Mutating a minibinder against an NlpC/P60 domain-containing protein

Target, an NlpC/P60 domain-containing protein from Candidatus Vogelbacteria: MAKIKTKKLKVKPLTLDTLLTVVEKSVGTKMFQTIYAEVDGQKKDITRAGDLSCAFFVSGVLSMFGLVDRLHSTVTGTVKALEIAGWKKTKNLEPGAVIVWGPSVDGSFTHDHLGFYLGAEEAVSNIWQKHVPGKHYYTFAKTGSGKYRPILAIYRHSKLK

Starting binder, 89 residues: MLSKEEKYEILEALLEELEKEGLPRMGMAVVFLVLSDMESEDEVDDELIKIFAKVMKEQSKKGMKEHFEQILSSFSEELLEKVKKEAEQ

This is the structural model for those sequences.
């Protein structure tokens, strides 16, 4: 190595800040949009059912941090993996939390959904209309709107500090 | 600001520290962030390809090769192929 002009560079990973930056930089990324697999001899996009894309996004980000075992394709599978990996349910929304949402009040979105809380009433999740992660109001719409999505669970991990 | 050589030295030091701190998968996050800040893939020179290939080898040992390949390919299939070829050497 060229001389340690660096003087033995001491770098300390800031795990929460790095995760939040990855989540922010993931907005618009196609990285979690499409995964093709051969199913019964046919090529299929195994992420096309919106909810699968949201699970891939959350588990894909978290797997980079060792905070989940691997990529997961379903909300249910991801939540189970979060619990195995030491994520705990909480009532408090803090930056870096994983939010599980239920269906929208008006039924236009009928499945559970996953995303990250950024703070300041903002979240990032894979958005069906755009097929990529997007930043949005943390409940999608305000209480009273048909597009409101109730929060079913909030998860935190003690290593994100 | 920092020269290219200084940025690569910092990048390599960070990757080494992640291994020591028990955060080996974060190398993927670092590569994602490096690529996300680039204006074009033309900025990925041969030295960066070698660094990314080291990350690929490490992620392969952790069972994360496909995830890392997906990260690279989300930026460019050509980038993925260059890194794969370098990692095989």
């Amino acid at each position: 190595m060229a001389k340690i002009k660096t003087k033995k560079l001491k770098v300390k990973p800031l795990t929460l800040d790095t995760l939040l930056t990855v989540v922010e930089k993931s907005v618009g990324t196609k990285m979690f949009q499409t995964i093709y697999a051969e199913v019964d001899g046919q090529k299929k996009d195994i992420t096309r059912a919106g909810d699968l894309s949201c699970a891939f996004f959350v588990s894909g980000v978290l797997s980079m941090f060792g905070l989940v075992d691997r990529l997961h394709s379903t909300v249910t599978g991801t939540v189970k993996a979060l619990e195995i990996a030491g994520w705990k349910k909480t009532k408090n929304l803090e930056p870096g939390a994983v939010i599980v949402w239920g269906p929208s009040v008006d039924g236009s979105f009928t499945h559970d959904h996953l995303g990250f809380y950024l703070g300041a009433e903002e979240a990032v999740s894979n958005i069906w209309q755009k097929h990529v992660p997007g930043k949005h109001y943390y409940t999608f719409a305000k209480t009273g709107s048909g597009k409101y999505r109730p929060i079913l669970a909030i998860y935190r991990h003690s290593k994100l500090k | 600001m920092l020269s290219k050589e200084e940025k690569y030295e910092i990048l390599e030091a960070l990757l080494e520290e992640l291994e020591k701190e028990g955060l080996p998968r974060m190398g993927m996050a670092v590569v994602f962030l490096v690529l996300s800040d680039m204006e074009s893939e033309d900025e990925v020179d041969d030295e960066l390809i070698k660094i990314f290939a080291k990350v690929m080898k490490e992620q392969s040992k952790k069972g994360m090769k496909e995830h890392f390949e997906q990260i690279l390919s989300s930026f460019s299939e050509e980038l993925l192929e260059k890194v794969k070829k370098e990692a095989e050497q």

The site is a largely hydrophobic surface around target Val22, Met31, Met64 and Phe65, flanked by Lys25 and loop backbone at Val68 and Asp69. Binder helix 2 lies across it, helix 4 sits near target Met31 and Gly60, and helix 1 follows the target loop from Leu9 to Pro13. All structures and binding outcomes here are computed, not measured.

Round 1. H67F replaces a helix 4 histidine that touches target Gly60, Met64 and Leu71 and hydrogen-bonds to Ser63. Per the model, it probably boosts affinity, and it is carried forward. Phe67 gives up the hydrogen bond but adds target Phe32, suggesting that nonpolar packing outweighs that bond.

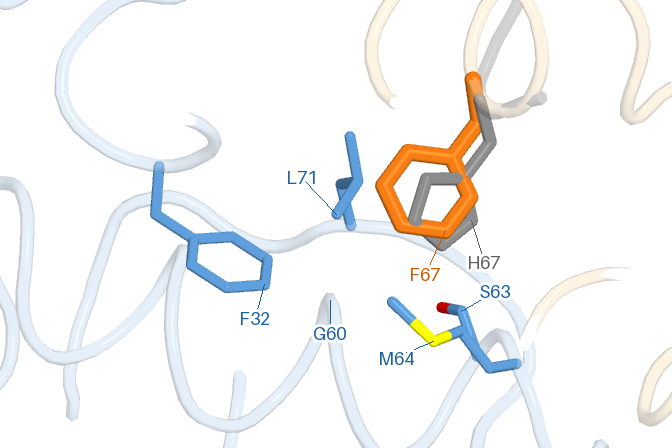
H67F near target Phe32, Ser63 and Met64, with the old side chain gray, the new one orange and target residues blue. Dashes in these pictures mark polar contacts in a single prediction; some don't hold up in repeat predictions, and the text doesn't count them.

Round 2. F67Y+Q70K changes that phenylalanine and a glutamine bonded to the backbone of target Met31. Predicted affinity improves, and both mutations are kept. Tyr67 hydrogen-bonds to the backbone of target Gly60, while Lys70 retains the Met31 bond and lies against target Met31 and Phe56. Either could account for the gain.

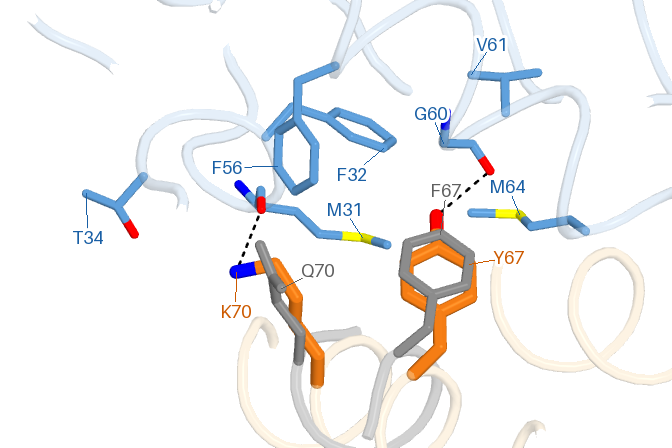
F67Y+Q70K beside target Met31, Phe56 and Gly60.

Round 3. M26F+V34I alters helix 2, where Met26 touches target Thr15, Thr18 and Phe65 and Val34 makes no lasting contact. The pair is predicted to be highly detrimental to binding and is dropped. Contacts are unchanged, so they neither explain the loss nor single out a mutation.

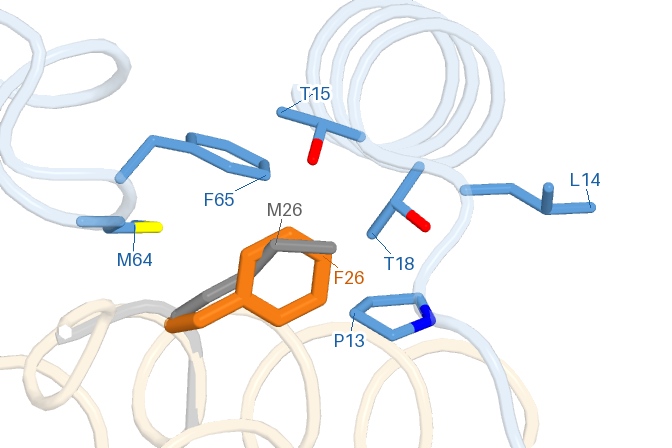
M26F beside target Thr15, Thr18 and Phe65.

Round 4. S74K lengthens a helix 4 residue resting on target Met31. Against the best design so far, computed binding is worse, so serine stays. Lys74 still touches Met31; a charge beside that nonpolar side chain may be unfavorable.

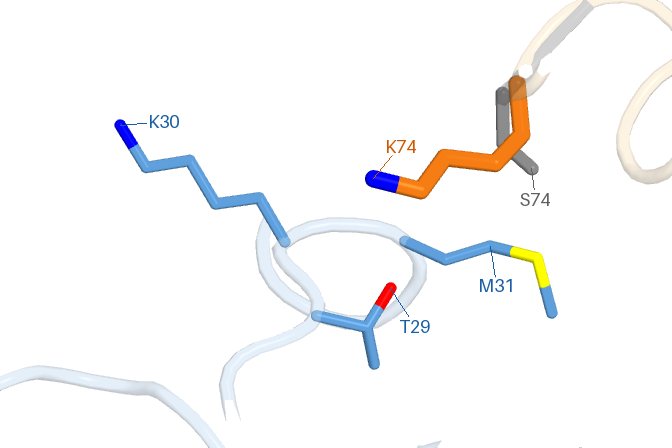
S74K near target Lys30 and Met31.

Round 5. R25L removes a helix 2 arginine that hydrogen-bonds to the backbone of target Ser63, Val68 and Asp69. The modelled variant appears a far weaker binder and is discarded. Leu25 touches only target Met64, and its inability to donate side-chain hydrogen bonds is the likely cause.

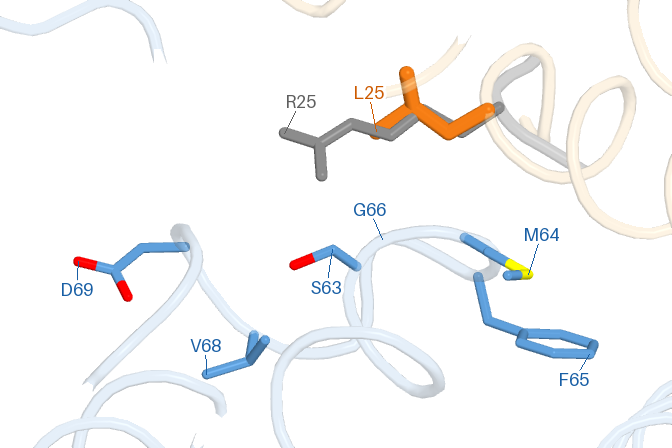
R25L beside target Ser63, Val68 and Asp69.

Round 6. D37Y+Y67W replaces helix 2's salt-bridge partner for target Lys25 and the tyrosine bonded to target Gly60. The target is expected to be bound about as well as before, and neither is kept. Tyr37 rests against target Thr21 and Lys25, while Trp67 preserves the Gly60 bond and reaches target Phe32 and Phe56. New packing may offset the lost salt bridge.

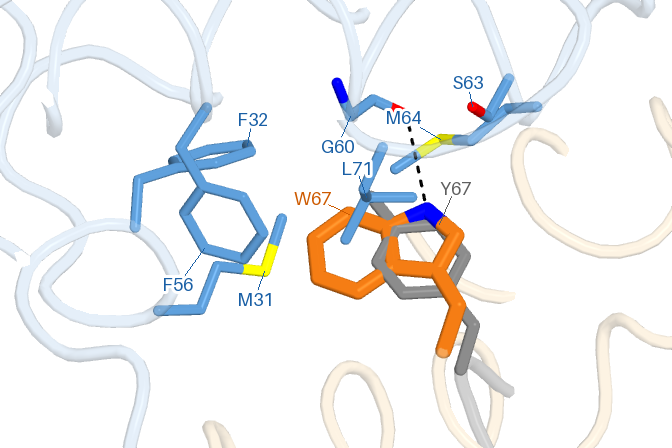
Y67W among target Phe32, Phe56 and Gly60.

Round 7. F32N replaces the helix 2 ring spanning target Val22, Lys25, Met31 and Met64. Per the model, it probably lowers affinity sharply, and it is rejected. The binder can no longer be placed reliably, plausibly because a small polar amide cannot cover this hydrophobic patch.

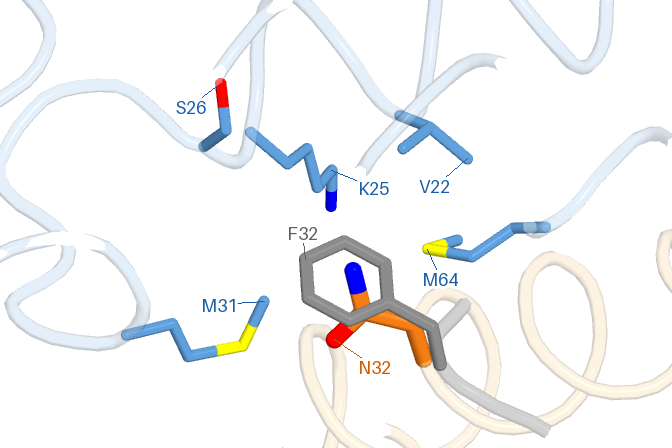
F32N near target Val22, Met31 and Met64.

Round 8. E17D+L33H shortens a helix 1 glutamate touching target Val11 and Pro13 and replaces a helix 2 leucine touching target Thr21, Val22 and Lys25. Predicted affinity is severely compromised, and both are dropped. No dependable binding arrangement emerges. Histidine may be too polar here, though its effect is not isolated.

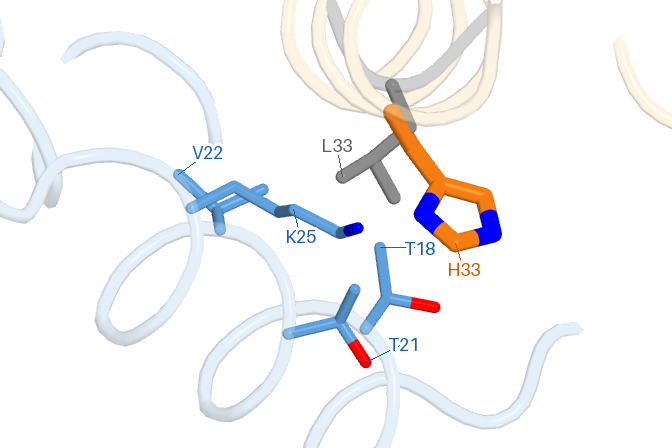
L33H beside target Thr21, Val22 and Lys25.

Round 9. K70R exchanges the lysine contacting target Met31 and Phe56 for another positive residue. It is predicted to be neutral for binding, so lysine stays. Arg70 keeps the Met31 backbone bond and the Phe56 contact, apparently doing much the same job.

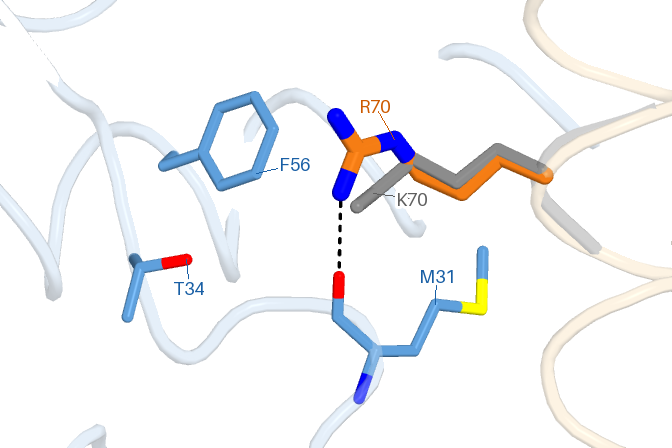
K70R near target Met31, Thr34 and Phe56.

Round 10. E9R+M64A changes binder Glu9 in helix 1, which grazes target Leu9, and the binder's own Met64 in helix 4, which has no stable target contact. Computed binding falls below that of the best design so far, and neither is kept. Arg9 settles against target Leu9, but binder Arg25 loses its bond to target Val68. Removing the methionine might loosen the binder's fold.

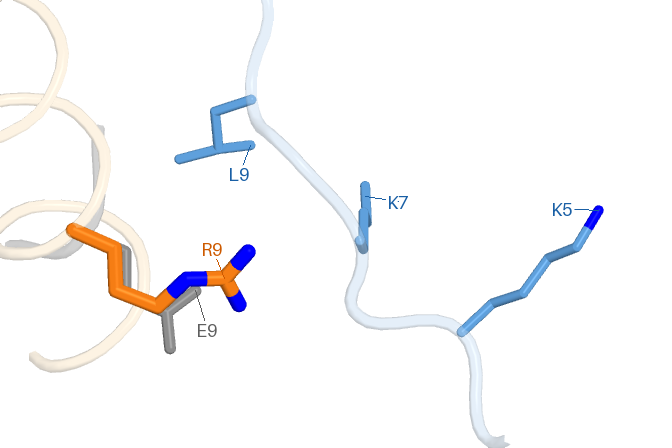
E9R near target Lys5, Lys7 and Leu9.

Round 11. A29V+Y67K enlarges a helix 2 alanine facing target Met64 and Phe65 and replaces the tyrosine lying on target Gly60, Met64 and Leu71. In the model, this variant looks a far weaker binder and is discarded. Its position on the target is uncertain; crowding by valine, burial of lysine's charge, or both could be responsible.

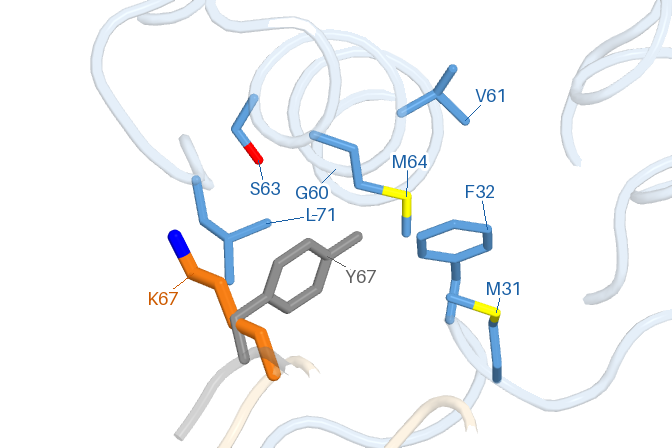
Y67K among target Gly60, Met64 and Leu71.

Round 12. D46E+Y67F changes a helix 3 aspartate outside the interface and removes the hydroxyl from the tyrosine bonded to target Gly60. The target is expected to be bound less well, so both are dropped. Phe67 keeps the packing but lacks the hydrogen bond, the likeliest cost, although D46E may contribute.

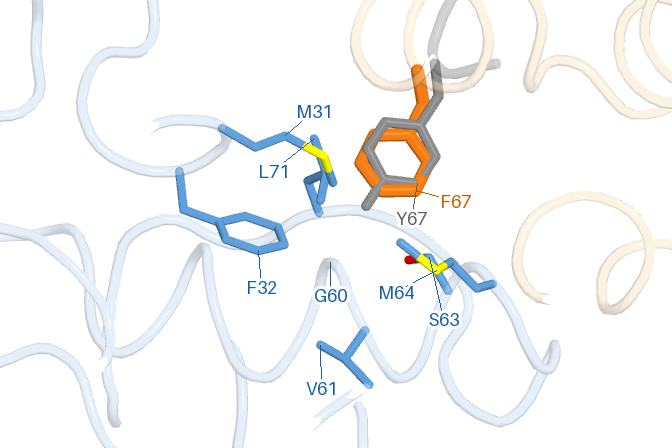
Y67F beside target Met31, Gly60 and Met64.

Round 13. M26W+F32W enlarges two helix 2 residues, the first touching target Thr15, Thr18 and Phe65, the second target Val22, Lys25, Met31 and Met64. The model indicates much lower affinity, and the pair is rejected. The tryptophans add target Pro13 and Ser26, but binder Leu33 and Ser36 lose target Lys25. The extra bulk may displace the helix.

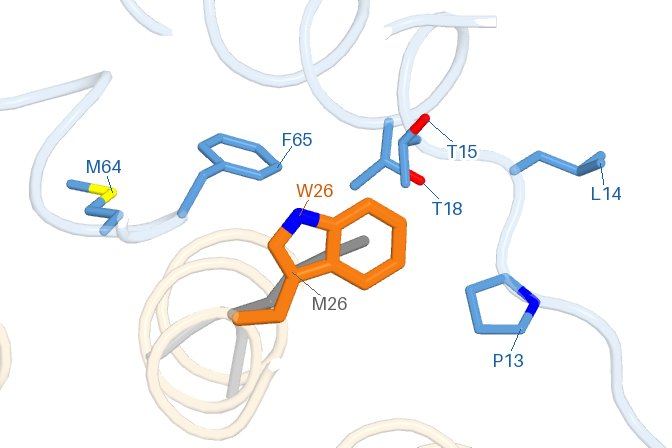
M26W near target Pro13, Thr18 and Phe65.

Round 14. L23E+Y67L changes a loop leucine that brushes target Pro13, Thr15 and Phe65, plus the tyrosine bonded to target Gly60. Predicted affinity is essentially unaltered, and neither is kept. Glu23 meets target Phe65 and Gly66, while Leu67 shifts to target Phe32 and Ser63. The loop contacts may compensate for losing the tyrosine.

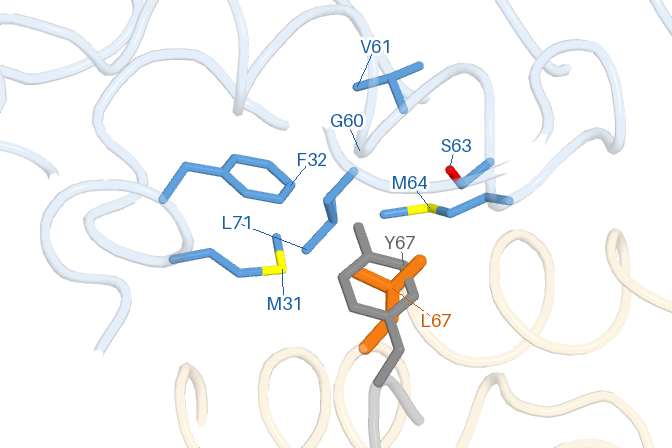
Y67L near target Phe32, Gly60 and Ser63.

Round 15. M28V shortens a helix 2 methionine lying against target Met64. It is predicted to harm binding greatly and is dropped. Val28 still touches that residue, but binder Phe32 no longer does, and binder Arg25 loses its bond to target Ser63. The branched side chain may unsettle its neighbors.

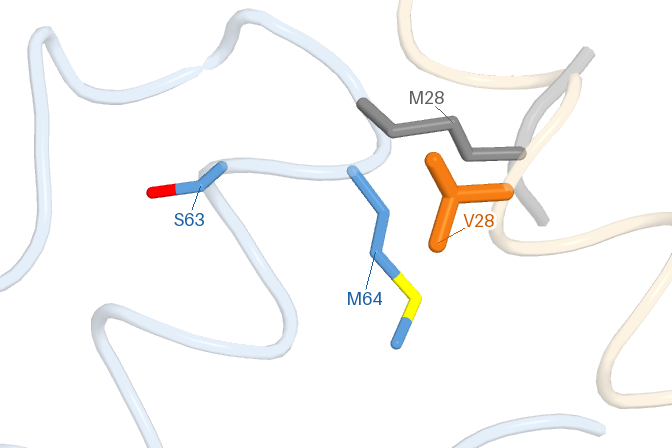
M28V beside target Ser63 and Met64.

Round 16. M26F+K62S replaces the methionine on target Thr15, Thr18 and Phe65 and a helix 3 lysine without lasting target contact. Computed binding surpasses that of the best design so far, and both are carried forward. Phe26 keeps those contacts and adds target Pro13, which may help. Since round 3 also includes M26F, the accompanying mutation seems to matter: V34I may hurt, K62S may help, or both.

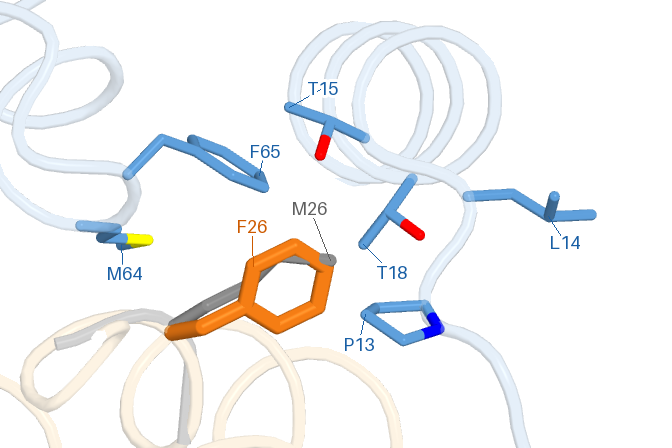
M26F among target Pro13, Thr15, Thr18 and Phe65.

Round 17. A29P+Y67L replaces the alanine on target Met64 and Phe65 and the tyrosine bonded to target Gly60. The modelled variant seems a weaker binder and is discarded. Pro29 keeps alanine's contacts, but the Gly60 bond disappears, as does the backbone bond between binder Phe26 and target Met64. Proline may distort helix 2.

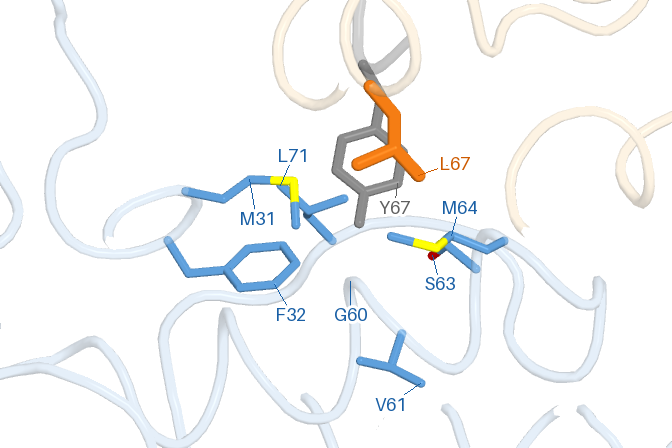
Y67L beside target Gly60, Ser63 and Met64.

Round 18. A29M lengthens the same alanine facing target Met64 and Phe65. The target is expected to be bound far less well, so alanine stays. The model finds no reliable complex, suggesting too little room for methionine.

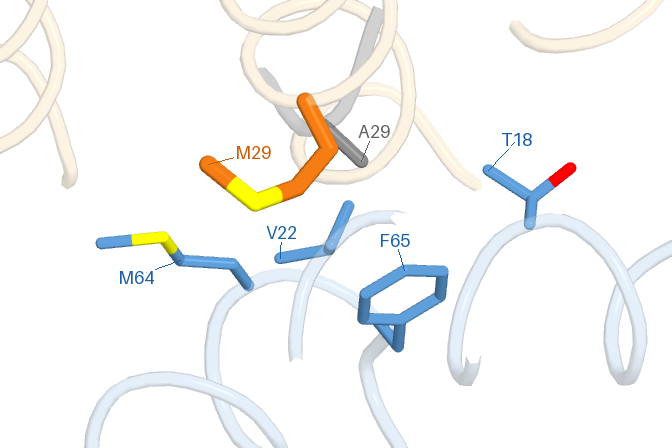
A29M near target Val22, Met64 and Phe65.

The best design overall comes from round 16, carries M26F+K62S+H67Y+Q70K, and is predicted to bind far better than the start, with a confidently modelled interface.

Final binder: MLSKEEKYEILEALLEELEKEGLPRFGMAVVFLVLSDMESEDEVDDELIKIFAKVMKEQSKSGMKEYFEKILSSFSEELLEKVKKEAEQ

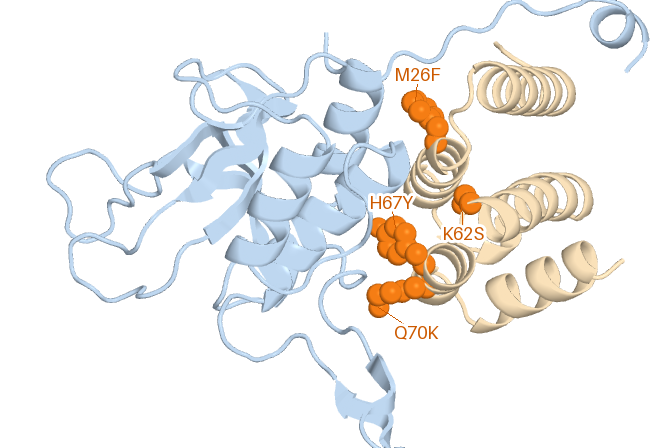
The final complex, with the target pale blue, the binder pale orange and the mutated side chains as orange spheres.

The predictions favor a binder whose helix 2 fits closely over target Val22, Met64 and Phe65. On that helix they favor Arg25 for hydrogen bonds to the target backbone, methionine over valine at 28, a small Ala29 and an aromatic Phe32. Paired mutations give weaker support to Leu33 and to phenylalanine or methionine at 26.

On helix 4, they favor an uncharged, largely hydrophobic residue at 67, preferably tyrosine reaching the backbone of target Gly60, and lysine or arginine at 70 beside target Met31. They argue against removing Arg25, enlarging Ala29, making the central contacts polar or placing lysine at 74. Tryptophans at both 26 and 32 also fare poorly: touching more of this target does not by itself improve predicted binding.